# Substitutions in a nanobody against a RelE/ParE family toxin

The target was a type II toxin-antitoxin system RelE/ParE family toxin from a Flavobacteriales bacterium.

Target sequence: MTLEVSTSARQRLLGIWKRIRDGSSVERAEKVEERLLLRANELLAEPLKGPPEPHLAELNEGHRFLLLGRYKIIYRIIGEVIHITDFFDTKQHPSRMRG

Starting nanobody, numbered sequentially along the chain: QVQLVESGGGLAQAGGSLRLSCAASGRTFSIRAMAWFRQPPGKEREFVAAGYVLGDITYYADSVKGRFTISRDNAKNTVYLQMNSLKPEDTAVYYCAAGRHFSGMDPDEYTYWGQGTQVTVSS

Predicted starting complex, target first:
């Protein structure tokens, strides 16, 4: 199994990092980024760990999620690749979630 | 505050291999991502590979997938690019870059840059 972070998910993660840097500190932004990426990395050992994501169910593409604090890590498995599709802030409307 | 020094460039034959190294010094605790870019003769700088400092999170340009491998030795603050099955179009100056967050293909996301090392692949 390999893990791939999509361009869209990378952009979302960068947005989270910048917002925390601006509202708190670089050190806090680095810790949150580290926790999100380490949480996603757990999927290499346990790819089916996250339950199905109900807000993306209509796509019928097998999206799952992991929680970390207020964030969802949205992913799907295609063959031998785990695709991270979003780092979603649950304070935002679910229609902004990316599949 | 961070210095990056590339090494391992040189001349190779098509089908051959080279291993590039990039040693980081200075305030290396602030580095979260390291990457390789390259600039072919007469072309703009292009992305090759990147890795986040923790875990097995890596990213490759389509043109090098399956041939190049980025790896890291945390004890030496060094990142490597193993280049196999080399082709003449891999000829370029290869640059090491480092960033303070998970960075991707955009060079503007990287704060620190090395001086470059020449790789030449003859047919």
């Amino acid at each position: 199994m390999t893990l791939e972070v999509s361009t869209s998910a990378r952009q979302r993660l960068l947005g989270i990092w910048k917002r925390i840097r601006d509202g708190s500190s670089v050190e806090r932004a680095e810790k949150v980024e580290e926790r999100l990426l380490l949480r996603a990395n757990e999927l290499l050992a346990e790819p089916l760990k996250g339950p199905p994501e109900p807000h993306l169910a209509e796509l019928n593409e097998g999206h799952r999620f992991l929680l970390l604090g207020r964030y969802k890590i949205i992913y799907r498995i295609i063959g031998e690749v785990i695709h991270i599709t979003d780092f979603f802030d649950t304070k935002q409307h679910p229609s902004r979630m990316r599949g | 505050q961070v210095q990056l020094v590339e090494s391992g460039g040189g001349l190779a034959q098509a089908g051959g291999s080279l291993r590039l190294s990039c040693a980081a010094s200075g305030r290396t605790f602030s580095i979260r991502a390291m990457a390789w870019f390259r600039q072919p003769p007469g072309k703009e700088r292009e992305f090759v590979a990147a890795g986040y400092v923790l875990g097995d999170i890596t990213y490759y340009a389509d043109s090098v997938k399956g041939r190049f491998t980025i790896s890291r030795d945390n004890a030496k603050n060094t990142v490597y690019l193993q280049m196999n099955s080399l082709k003449p179009e891999d000829t370029a100056v290869y640059y090491c870059a480092a960033g303070r967050h998970f960075s991707g293909m955009d060079p503007d996301e990287y704060t620190y840059w090395g001086q470059g090392t020449q790789v030449t692949v003859s047919s």

Every structure and binding outcome described here was predicted by computation rather than measured.

## Y52F, H101R and M105T

In the starting nanobody, Y52 in CDR2 rested against target L37. In CDR3, H101 touched target L14 and W17, while M105 had no consistent partner. Together, Y52F, H101R and M105T were predicted to improve binding greatly, and the variant became the parent sequence.

F52 reached target L38 as well as L37, R101 kept only W17, and T105 met R10. Elsewhere, binder R32 gained a salt bridge to target E34 and I57 reached N41, while binder L54 lost L38 and K65 lost its salt bridge to E4. A better fit of phenylalanine against the leucines may have helped, but no substitution was tested alone.

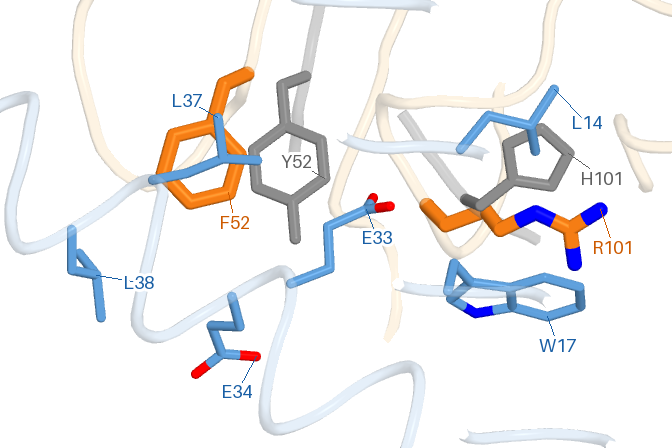
Y52F and H101R, with old side chains in gray, new ones in orange, and target residues including W17, L37 and L38 in blue. The close-ups each come from a single predicted structure, whose polar contacts are dashed; the text follows the consensus of the predictions, so the two can differ.

## R32Y, F52M and T58Y

R32Y replaced the CDR1 arginine paired with target E34, and F52M the ring on L37 and L38. T58Y changed a CDR2 residue hydrogen-bonded to the target strand at L3 and V5. The variant was expected to be a much weaker binder than the parent sequence. It could not be placed reliably, perhaps because charge pairing and ring packing were lost together.

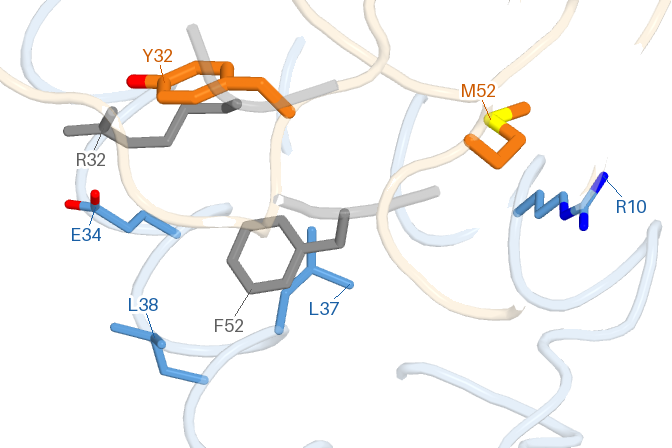
R32Y and F52M beside target E34, L37 and L38.

## I57V

I57V shortened a CDR2 side chain lying against target L3, L37 and N41. This substitution was predicted to be beneficial and was carried forward. V57 still touched L3 and N41, though not L37 in this model. The contacts did not explain the gain, although a smaller hydrophobic group may have fitted more easily between the target's strand and helix.

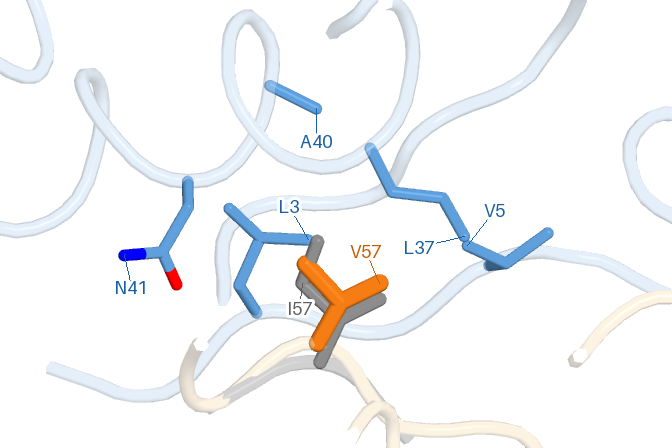
I57V among target L3, L37 and N41.

## D56N, Y59V, R100F and F102Y

In CDR2, D56N altered a residue with a backbone hydrogen bond to target N41, and Y59V removed a ring lying along S6, T7 and R10. In CDR3, R100F replaced the salt-bridge partner of target E30, and F102Y added a hydroxyl to the ring against V5 and L37. The variant underperformed badly in silico, with no dependable binding mode. Losing the charge or burying the hydroxyl could each have contributed.

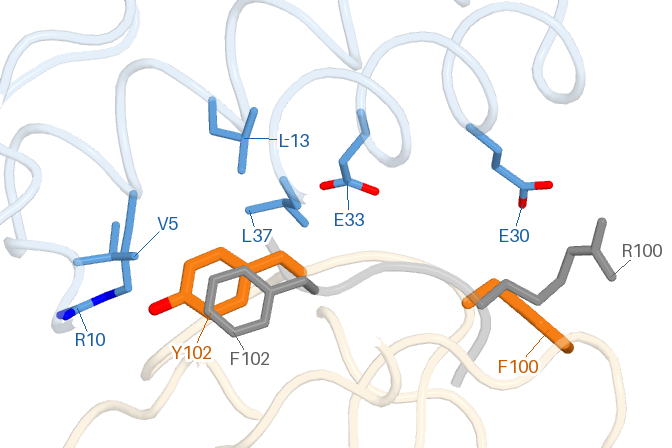
F102Y and R100F with target V5, E30, E33 and L37.

## F52Y, S103K and T105L

F52Y restored tyrosine beside target L37 and L38, and T105L changed a contact with R10. S103K replaced a CDR3 serine that touched target L13 and L14 and hydrogen-bonded to R10 and E33. The combination was predicted to impair binding severely, and its placement was uncertain. Since the starting nanobody had accommodated Y52, crowding at binder position 103 or 105 seemed a likelier cause of that disruption.

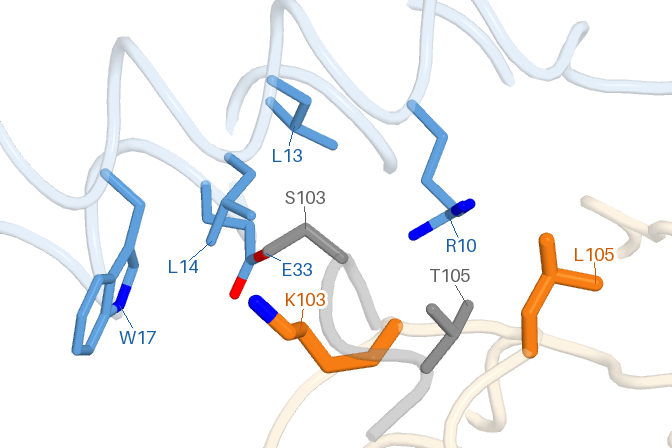
S103K and T105L near target R10, L13, L14 and E33.

## I31V, L54R, D56G and R101H

I31V changed a CDR1 residue with no lasting target contact. In CDR2, L54R replaced a leucine against target E34, and D56G removed the side chain at the backbone bond to N41. R101H restored histidine beside target W17. This variant outperformed the parent sequence in silico and took its place.

R54 formed a salt bridge with target E34 and touched L38, while H101 kept W17 and hydrogen-bonded to E33. G56 retained the backbone bond, V31 stayed unengaged, and binder R32 gained a salt bridge to target E30. Better pairing with the helix's glutamates plausibly explained the combined gain.

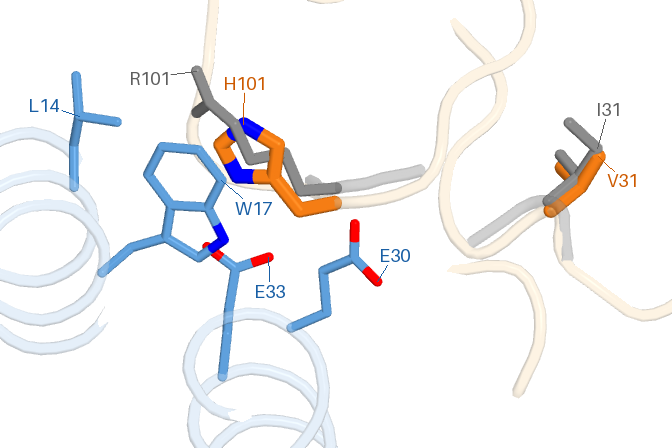
R101H and I31V with target W17, E30 and E33.

## R32Y, V57T and R100Q

R32Y removed the binder's salt bridges to target E30 and E34, and R100Q removed another to E30. V57T put a hydroxyl where valine touched target L3, L37 and N41. The set was predicted to be strongly deleterious. No convincing complex emerged, possibly because the acidic helix had lost much of its positively charged counterpart.

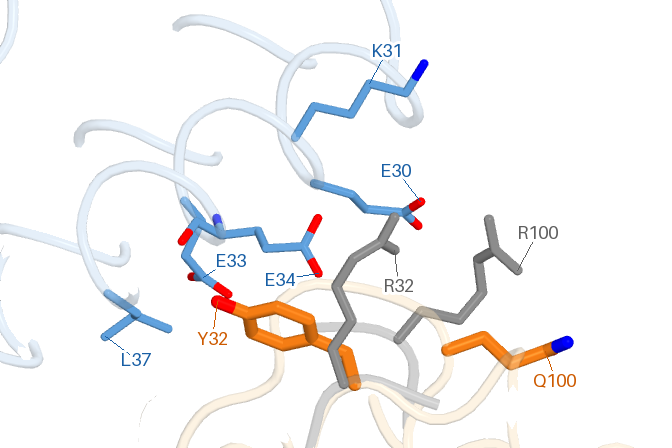
R32Y and R100Q, laid onto the parent sequence's pose, near target E30 and E34.

## G55S, Y59L and R100P

G55S changed a CDR2 glycine that only grazed target N41. Y59L replaced the ring along target S6, T7 and R10, and R100P the arginine paired with E30. A far weaker binder was expected, and its orientation was unresolved. Besides removing a charge, proline may have distorted CDR3, and leucine may have covered less surface than tyrosine.

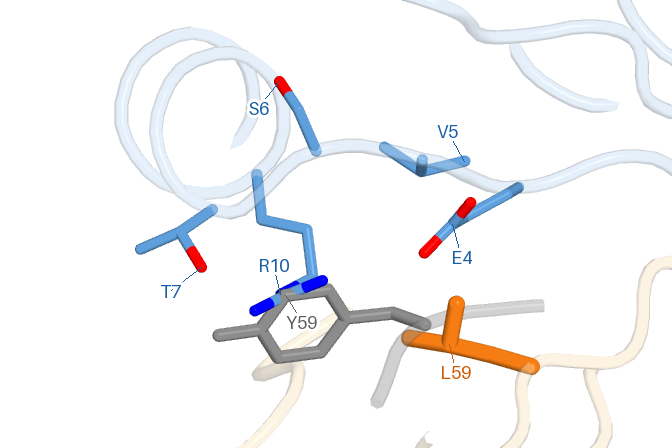
Y59L beside target S6, T7 and R10.

## F102H

Binder F102 leaned on target L37 and made a backbone hydrogen bond to E33. F102H alone was predicted to impair binding greatly, leaving no trustworthy docked structure. Histidine offers the same backbone groups but a smaller, more polar ring, so the result suggested that this site depended on hydrophobic packing.

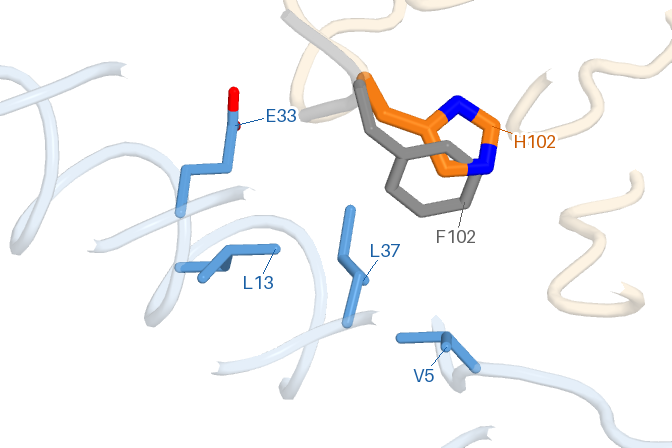
F102H among target V5, L13, E33 and L37.

## G56D

G56D returned aspartate to the binder position whose backbone bonded to target N41. It was predicted to be roughly neutral, and the parent sequence kept glycine. The bond persisted, although binder R54 lost contact with target L38. A backbone interaction can tolerate different side chains, and D56G had probably contributed little to the earlier gain.

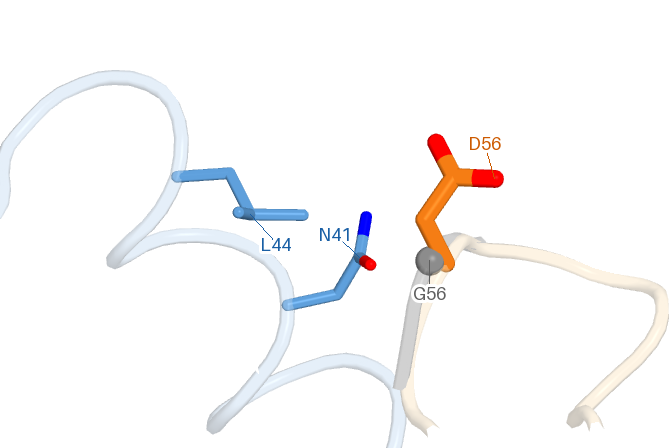
G56D beside target N41 and L44.

## F52M, Y59R, R100N and F102Y

F52M replaced the ring against target E34, L37 and L38, and Y59R the ring along S6, T7 and R10. R100N removed a salt bridge to target E30, and F102Y modified the ring on L37. The variant heavily underperformed the parent sequence in silico and had no well-defined pose. Poorer packing and less favorable charge interactions were both plausible causes.

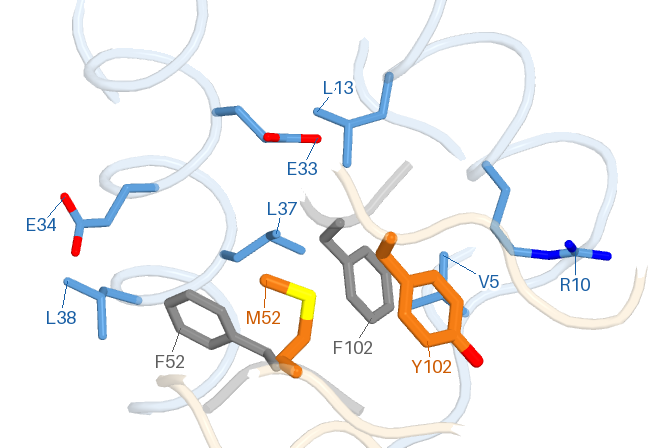
F102Y and F52M with target V5, E33, L37 and L38.

## R32N, F52I, S103N and T105Y

R32N removed the charge facing target E30 and E34, and F52I the ring over E34, L37 and L38. S103N enlarged the serine bonded to target R10 and E33, while T105Y enlarged the threonine on R10. These substitutions were predicted to be highly deleterious. Without a reliable complex, lost salt bridges and a crowded CDR3 remained only possible explanations.

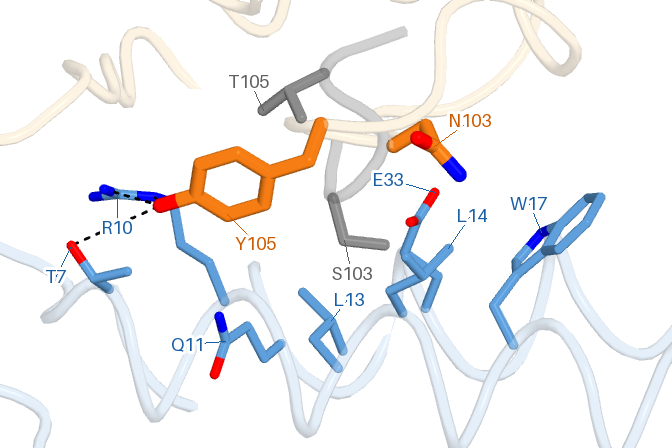
S103N and T105Y near target R10, L13, L14 and E33.

## F52D, V57K, T58G and S103T

F52D and V57K put charges at binder positions touching target L37. T58G changed the residue paired with target L3 and V5, and S103T added a methyl group near L13 and L14. The variant was expected to be a much weaker binder, and its contacts could not be assigned. Charges probably suited the hydrophobic patch poorly, and glycine may have loosened the strand pairing.

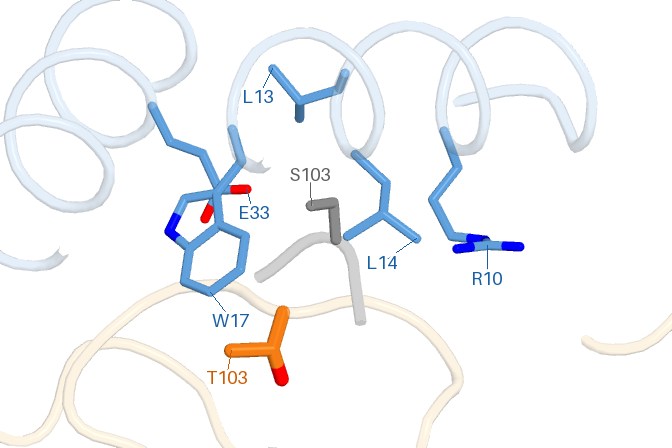
S103T, laid onto the parent sequence's pose, near target L13, L14 and E33.

## F52K, G56A, T58R and F102K

F52K and F102K replaced both binder rings on target L37 with lysine. G56A and T58R changed residues with backbone bonds to target N41 and to L3 and V5, respectively. Binding was predicted to be sharply impaired, with no credible arrangement of the partners. Losing the hydrophobic cover over L37 was a likely factor, consistent with F102H.

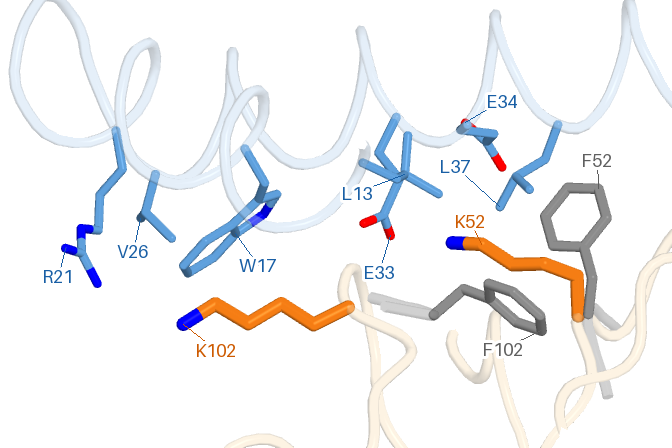
F102K and F52K, laid onto the parent sequence's pose, with target E33, E34 and L37.

## F52L, Y59P, F102L and S103N

F52L and F102L exchanged the rings on target L37 for leucines. Y59P replaced the tyrosine along target S6, T7 and R10, and S103N the serine bonded to R10 and E33. In silico, the variant underperformed by a wide margin and found no clear binding position. Leucine may have lacked the necessary shape, but proline beside the paired strand or a larger residue 103 could equally have been responsible.

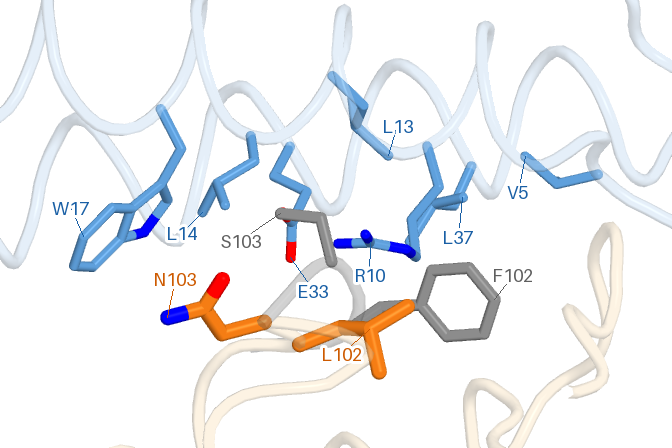
S103N and F102L among target R10, L13, E33 and L37.

## G56Q, Y59R and H101K

G56Q added a side chain at the backbone bond to target N41, and Y59R replaced the ring along S6, T7 and R10. H101K replaced the histidine engaging target W17 and E33. The combination was predicted to be strongly deleterious.

Q56 kept the backbone bond, but R59 lay close to the positive charge of target R10. K101 had no stable partner, and binder R54 lost target L38. Repulsion and the missing histidine contacts were the likeliest causes.

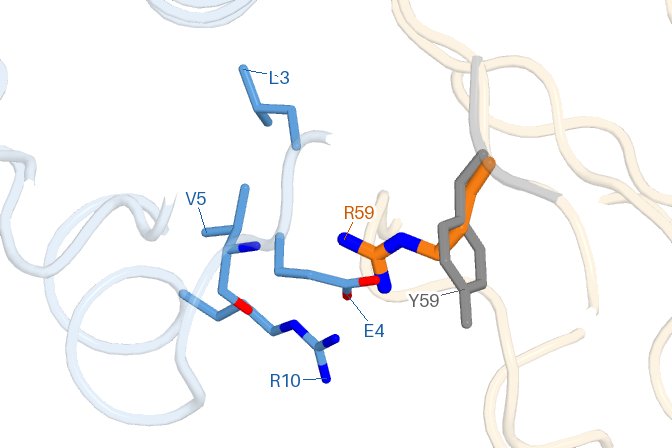
Y59R near target E4, V5 and R10, with the previous binder laid onto the variant's pose.

## The final design and what the target favors

The best design came from the I31V, L54R, D56G and R101H variant and was expected to be a far stronger binder than the starting nanobody. Overall, it carried I31V, Y52F, L54R, D56G, I57V and M105T, with H101 restored.

Final sequence: QVQLVESGGGLAQAGGSLRLSCAASGRTFSVRAMAWFRQPPGKEREFVAAGFVRGGVTYYADSVKGRFTISRDNAKNTVYLQMNSLKPEDTAVYYCAAGRHFSGTDPDEYTYWGQGTQVTVSS

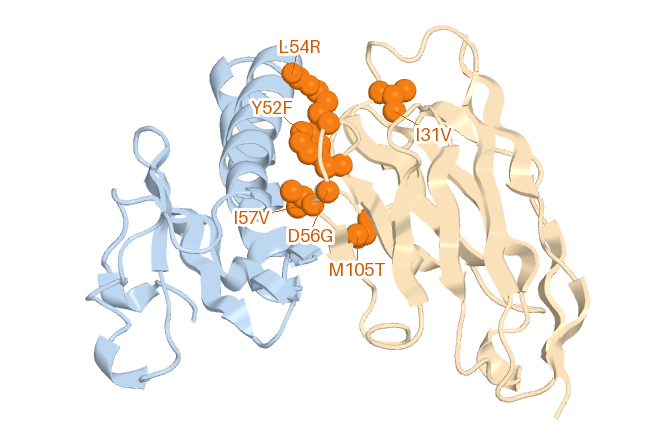
The final complex, with the target in pale blue, the binder in pale orange and side chains that differ from the start as orange spheres.

The predictions favored hydrophobic binder residues around target L37: phenylalanine at 52 and 102, and valine at 57. Single substitutions supported valine over isoleucine at 57 and phenylalanine over histidine at 102, while position 56 accepted glycine or aspartate. The other preferences were inferred from grouped substitutions and the confidently modelled final interface.

Along the target's acidic helix, the models favored binder arginines at 32, 54 and 100 facing E30 and E34, with H101 and a small S103 hydrogen-bonding to target E33. Near the target's N terminus, they favored binder T58 pairing with the strand, Y59 lying along S6, T7 and R10, and a compact T105 against R10. They argued against removing the arginines at 32 and 100, placing polar or charged groups on target L37, enlarging binder residues 103 and 105, or bringing positive charge close to target R10.